Designing a minibinder for molybdenum cofactor biosynthesis protein B

The target is molybdenum cofactor biosynthesis protein B from Gammaproteobacteria.

Target sequence: MSKASDTARSLRVAVLTYSNRRTRADDSTGDLIRAQLLAAGHRIGASAIRHGDAPLMREFLHGWLADPAIDVVISNGGTGITDCMPEAAAPLIGHDIPGFAALFQVLSLQEIGSSGMLSRASAGLAGGKLLFLLPGSENGSRLAMQRLVIPQLDSTTRPCSLAGLLVDE

Starting minibinder: MASDDDGYQVILVENRGGDFGLGAVVPPDPDSPDFLRAVRLADQFAVENNLDDLAIRKAPPSEPPDSPEARELAEAFREYLERR

Folding the sequences together gives this model.
Amino acid sequence: MSKASDTARSLRVAVLTYSNRRTRADDSTGDLIRAQLLAAGHRIGASAIRHGDAPLMREFLHGWLADPAIDVVISNGGTGITDCMPEAAAPLIGHDIPGFAALFQVLSLQEIGSSGMLSRASAGLAGGKLLFLLPGSENGSRLAMQRLVIPQLDSTTRPCSLAGLLVDE
Amino acid sequence: MASDDDGYQVILVENRGGDFGLGAVVPPDPDSPDFLRAVRLADQFAVENNLDDLAIRKAPPSEPPDSPEARELAEAFREYLERR
């Protein structure tokens, strides 16, 4: 894998909240994700709150993944057993990152025990970009962001990071 | 460093490409309620005004771009953040 960088790279991130109840004024999980990204030196290049079935959400995600100004898409919500976001995203992902889901489940087990089994948080590469599907809860998304996503979006993380997979050209 | 106020942070709302930006001082702790409030309000302002990029700089406030439209928008952003 590519070597760690001496200089942190600022990435442009699109943040989606999947919810039929949240509003811009009441999007605490989205705000937490944006705050963590900003504190880490990244940019928020788009924000949205959406709800819909898998085909509708796939079309929405595809729009952001096709945008040349976006490096990473992070969504929260819609990752429960019967929710649609994993199915919406699956056709867009060229390479799964199964280590993300595995590590999140280890962390989730430590926090909430066997209830962690009910979340389908995941990550993948889609068209040279990273896509993360996070839980809708503040605690779950904080855990994923702080322990996994932020460190792996840091191009200076040793020995390597997911940021190193993002295409230079 | 010695030329600027060390340690303060500015949340910026920018056009894509970074050729226009608005800034306001934010608390340094990203877990503080004031930081989260600033993020929420800046994101809301950006969406309402078709500004696409939020960023934080560990640097002094930059001067607004040299145009009447940009100055008017910078003042509106500052007032937006200073209101409850």

All structures and binding changes described here are a computer's predictions, not laboratory observations.

The first design makes R16S and L36F in the starting binder, our initial baseline, and the result is a large predicted loss. In the baseline, loop residue R16 forms a salt bridge with target D67 and touches target A69, while L36, in the binder's first helix, rests on target L32. Serine gives up the charge and reach of arginine, and phenylalanine needs more room than leucine. Either could matter, but the new complex has no reliable pose to inspect.

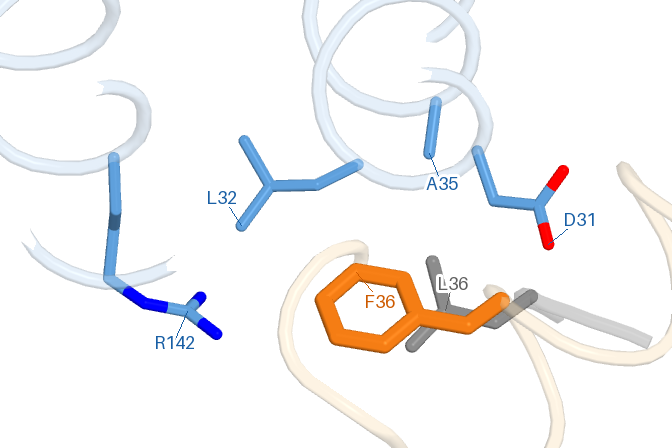
L36F near target D31, L32, A35 and R142, with the old side chain in gray, the new one in orange and target residues in blue. Throughout, dashed lines are the polar contacts of just the one model drawn; the discussion ignores those that don't recur across predictions.

Next come L12I, V39T and L54V, which together are expected to enhance affinity. Binder position 12, in the first strand, has no stable target contact either way. In the first helix, T39 sits against target R34, A35 and L38 as valine did, keeping a similar shape while adding a hydroxyl. In the third strand, V54 retains the packing on target L38 and I44 and the backbone hydrogen bond to I44. Valine favors strands, which may help, but the nearly unchanged contacts leave the cause open. All three substitutions enter the baseline.

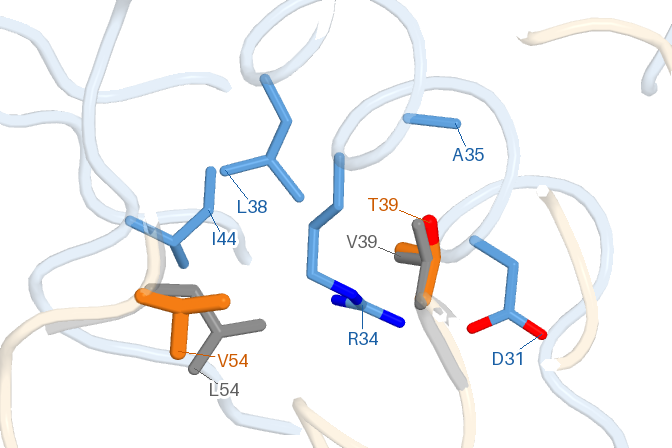
V39T and L54V with target D31, R34, A35, L38 and I44.

With R16Y and V47L, the modelled interaction gets much weaker. The binder's R16 only grazes target D67 and A69 in this baseline, and V47, in the first helix, leans on target R24. Both replacements change the shape of the side chain, and tyrosine also removes a charge. No trustworthy pose emerges, so the cause remains unclear.

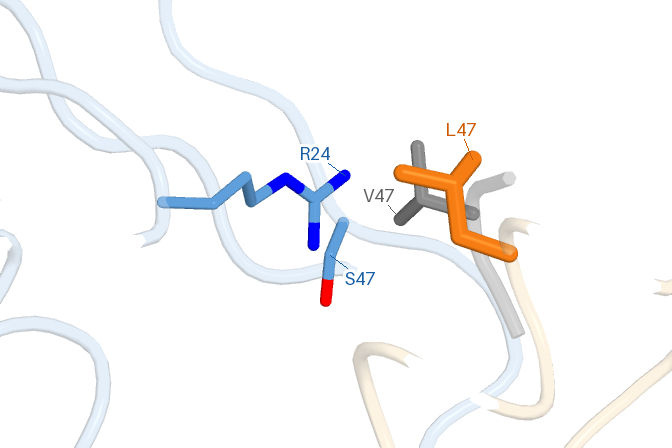
V47L beside target R24 and S47.

Pairing P30G with D31E ranks far worse than the baseline. Both lie in a binder loop, where P30 covers target A35 and A39 and D31 hydrogen bonds to target Q36. Glycine removes proline's nonpolar ring and frees the backbone, while glutamate keeps the charge on a longer arm. A looser loop is a plausible explanation, though the model cannot place this binder with confidence.

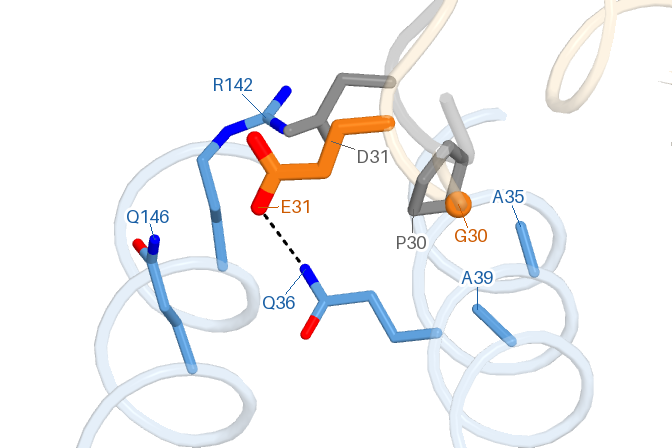
P30G and D31E with target A35, Q36, A39, R142 and Q146.

The combination of D43T and A59G is expected to help. In the binder's first helix, D43 had a salt bridge to target R34 and a hydrogen bond to target S47. Threonine gives these up but hydrogen bonds to R34 and packs against both it and target R24, while binder V47 loses touch with R24. A compact polar residue seems to suffice here, even without a charge. Loop position 59 makes no lasting target contact but could still contribute. Both are carried forward.

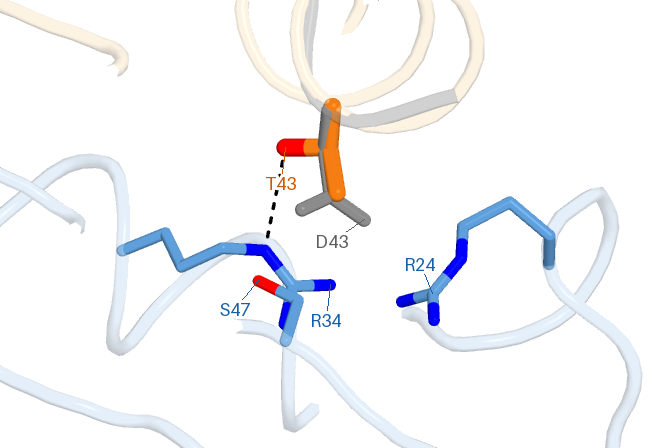
D43T among target R24, R34 and S47.

A design with T43W, D52M and D53Y brings a large predicted loss. Tryptophan touches target R24, R34 and S47 but lacks threonine's hydrogen bond to R34. In the binder's third strand, position 52 remains at the fringe of the interface. Y53 spreads over target R12, R43, I44 and G45 and hydrogen bonds to the backbone of target A69, but forfeits aspartate's salt bridges to R12 and R43. Binder V54 also stops packing on target I44. The extra surface apparently cannot make up for what is lost.

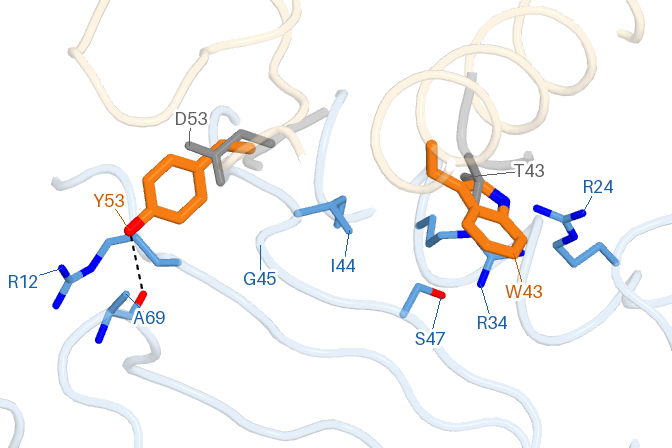
D53Y and T43W with target R12, R24, R34, I44, G45, S47 and A69.

Combining R16W, T43W and I56L is expected to reduce affinity sharply. Binder R16 lay on target A69, close to the like charge of target R12, whereas W16 finds no consistent partner. L56 keeps isoleucine's contact with target L38. W43 reaches target R34, I44, A46 and S47, again without the hydrogen bond, and again binder R40 leaves target A25 and binder V54 stops packing on target I44. The repetition suggests that tryptophan is too bulky here, although it is never tried alone.

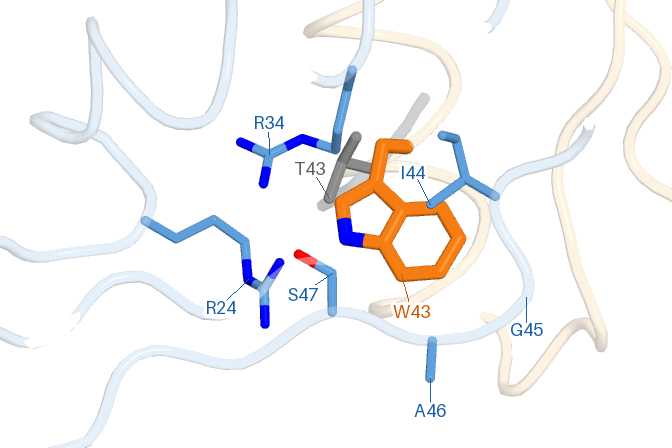
T43W with target R24, R34, I44, G45, A46 and S47.

The substitutions R40N, Q44Y and D53Q rank far below the baseline. In the binder's first helix, the long R40 spans target A25 and D31, while asparagine reaches only D31. Y44 stays on target R24 and adds a hydrogen bond to its backbone, and binder E48 picks up a salt bridge to that arginine. Neutral Q53 still touches target R43 but loses the salt bridges to it and to target R12. Giving up charge at binder positions 40 and 53 may outweigh the additions.

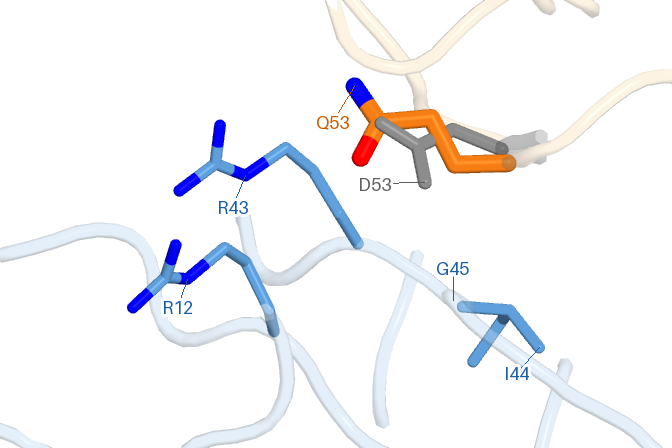
D53Q with target R12, R43, I44 and G45.

Introducing R16E, F35L and R40Y is expected to hurt a great deal. Glutamate might seem a good answer to target R12, which lies near binder R16. But the design also trades the ring of F35, which lies over target A35 and A39 from the binder's first helix, for a smaller leucine, and removes the positive charge beside target D31. Without a dependable pose, these effects cannot be separated.

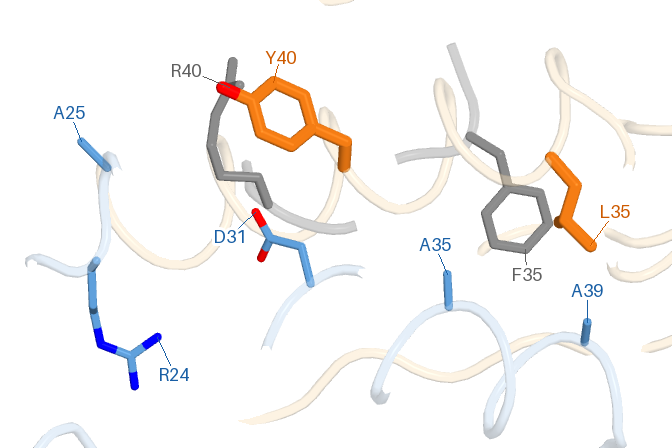
R40Y and F35L with target R24, A25, D31, A35 and A39.

A24I, D31E and K58L yield a predicted gain. Binder position 24, in the second strand, has no stable target contact. E31 keeps the salt bridge to target R142 and the hydrogen bond to target Q146 that aspartate makes in this baseline, dropping the one to target Q36. In the third strand, L58 reaches target L38, a nonpolar contact that lysine lacked, and binder I56 gains packing and a backbone hydrogen bond with target I44. These may offset binder D53 losing its salt bridges. All three join the baseline. Since D31E is tolerated here, P30G becomes the likelier cause of the earlier loop result.

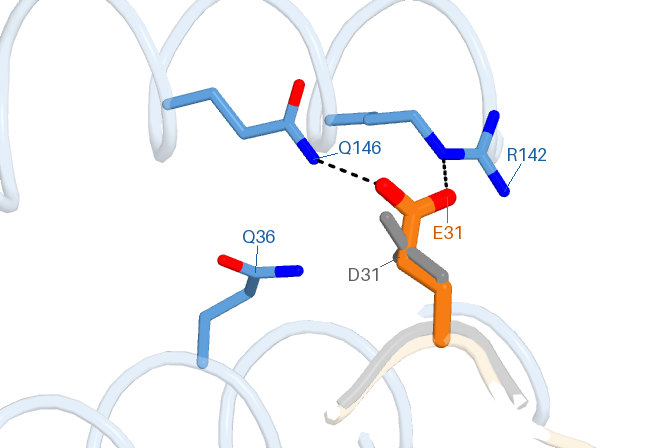
D31E with target Q36, R142 and Q146.

After V47Y and R57E, the modelled interaction is much weaker. Binder V47, now resting on target S47, becomes a tyrosine lying on target R24, while binder T43 and R40 lose hold of target R24 and A25, respectively. The ring may crowd this end of the helix. In the binder's third strand, R57 touched target R43 despite their like charges, yet glutamate forms no salt bridge there, or any persistent contact. Neither substitution is kept.

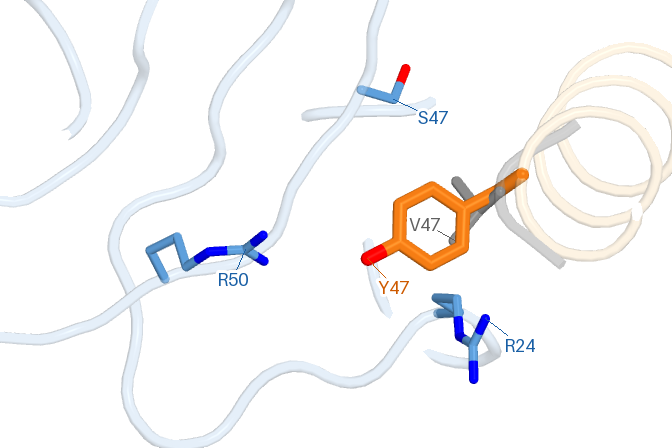
V47Y with target R24, S47 and R50.

The design carrying V13L, F20I and Q44E ranks better. Binder positions 13, in the first strand, and 20, in a loop, make no steady target contact before or after. E44 packs on target R24 as glutamine did, and its negative charge may suit that arginine, though no salt bridge appears. Binder V47 returns to R24 as T43 leaves it, and the backbone hydrogen bond to target I44 passes from binder I56 to V54. The contacts single out no cause, and all three substitutions are adopted.

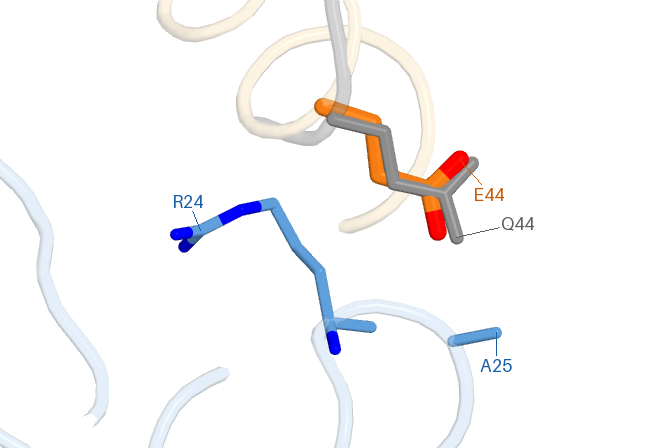
Q44E beside target R24 and A25.

For E31Y, F35Y and L36Q, the predicted loss is large. Binder Y31 keeps the hydrogen bond to target Q146 but cannot form the salt bridge to target R142. Y35 hydrogen bonds to the backbone of target A35 and A39, yet packs only on A35, where phenylalanine also covered L38 and A39. Q36 loses leucine's light touch on the target. The binder shifts, and its I11 comes off target L38. This nonpolar patch may be a poor place for polar groups.

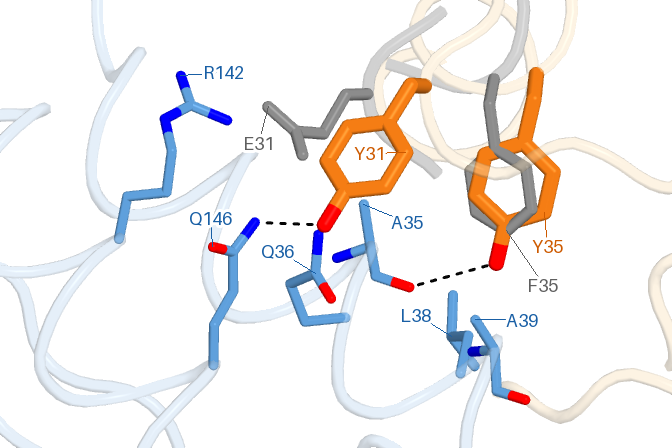
F35Y and E31Y with target A35, Q36, L38, A39, R142 and Q146.

Together, L36A and E44F are expected to reduce affinity greatly. Binder L36 only brushed target D31, L32 and A35, and alanine brushes just D31. F44 extends from target R24 to R34 and I49, at the price of its charge. The pose shifts, and although binder R40 gains a salt bridge to target D31, binder I11, F35 and T39 lose packing on target L38, A39 and A35, respectively. The new contacts seem to come at the expense of the central fit.

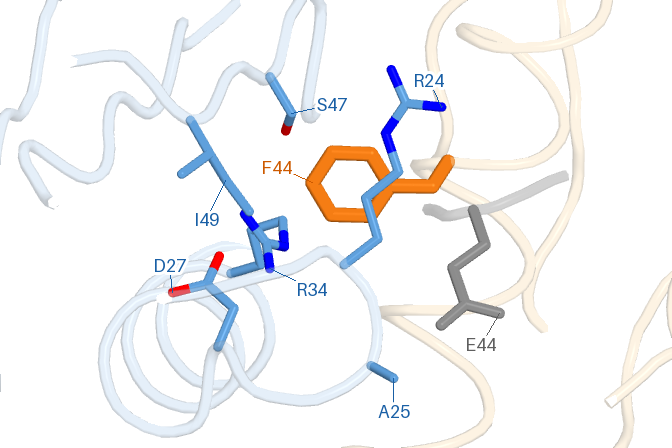
E44F with target R24, A25, D27, R34, S47 and I49.

A design with I11L, E31Q and A55L ranks far worse. Binder L11 stays on target L38, and L55 packs on target R43, which alanine hardly reached. Q31 hydrogen bonds to target R142 but loses the salt bridge and the bond to target Q146, which suggests that the charge matters. Binder V54 also lets go of target L38 and cedes its backbone bond with target I44 to binder I56, so the strand changes may share responsibility.

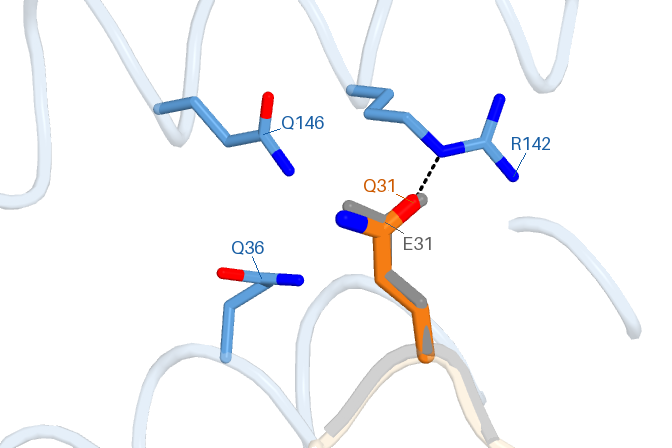
E31Q with target Q36, R142 and Q146.

The best design overall is therefore the one completed by V13L, F20I and Q44E. It also carries L12I, A24I, D31E, V39T, D43T, L54V, K58L and A59G, ranks far better than the start, and has a confidently predicted interface.

Final minibinder: MASDDDGYQVIILENRGGDIGLGIVVPPDPESPDFLRATRLATEFAVENNLDDVAIRLGPPSEPPDSPEARELAEAFREYLERR

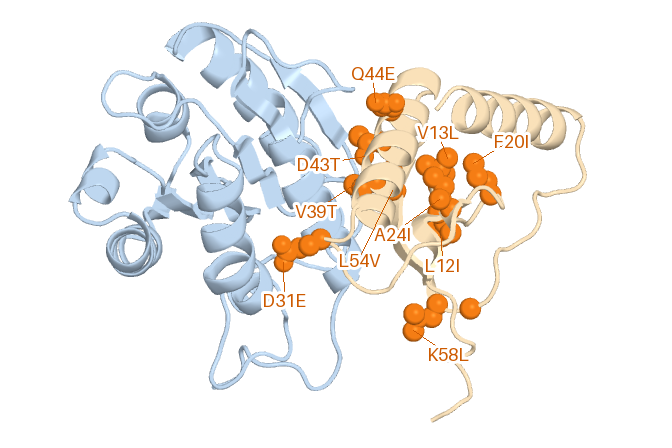
The final complex, with the target in pale blue, the binder in pale orange and side chains that differ from the start as orange spheres.

The predictions favor a binder that covers the target's A35, L38 and A39 with nonpolar side chains. Binder P30 and F35 lie over the alanines, I11, F35, V54 and I56 gather around L38, and V54 pairs its backbone with target I44. Compact threonines suit binder positions 39 and 43, beside target R34. Around this center, the model favors acidic residues near target arginines, with binder E31 at R142, E14 at R43 and E44 at R24. It also keeps the long binder R40 against target A25 and D31, and the small V47 by target R24.

The predictions disfavor designs with aromatic rings at binder positions 43, 44 or 47, a neutral residue at 31 or 53, or replacements for R16, P30, F35, L36 or R40. Every substitution was tested in company, so these are patterns across designs, and in them modest changes that preserve the central fit tend to rank above bulky ones that reach for more surface.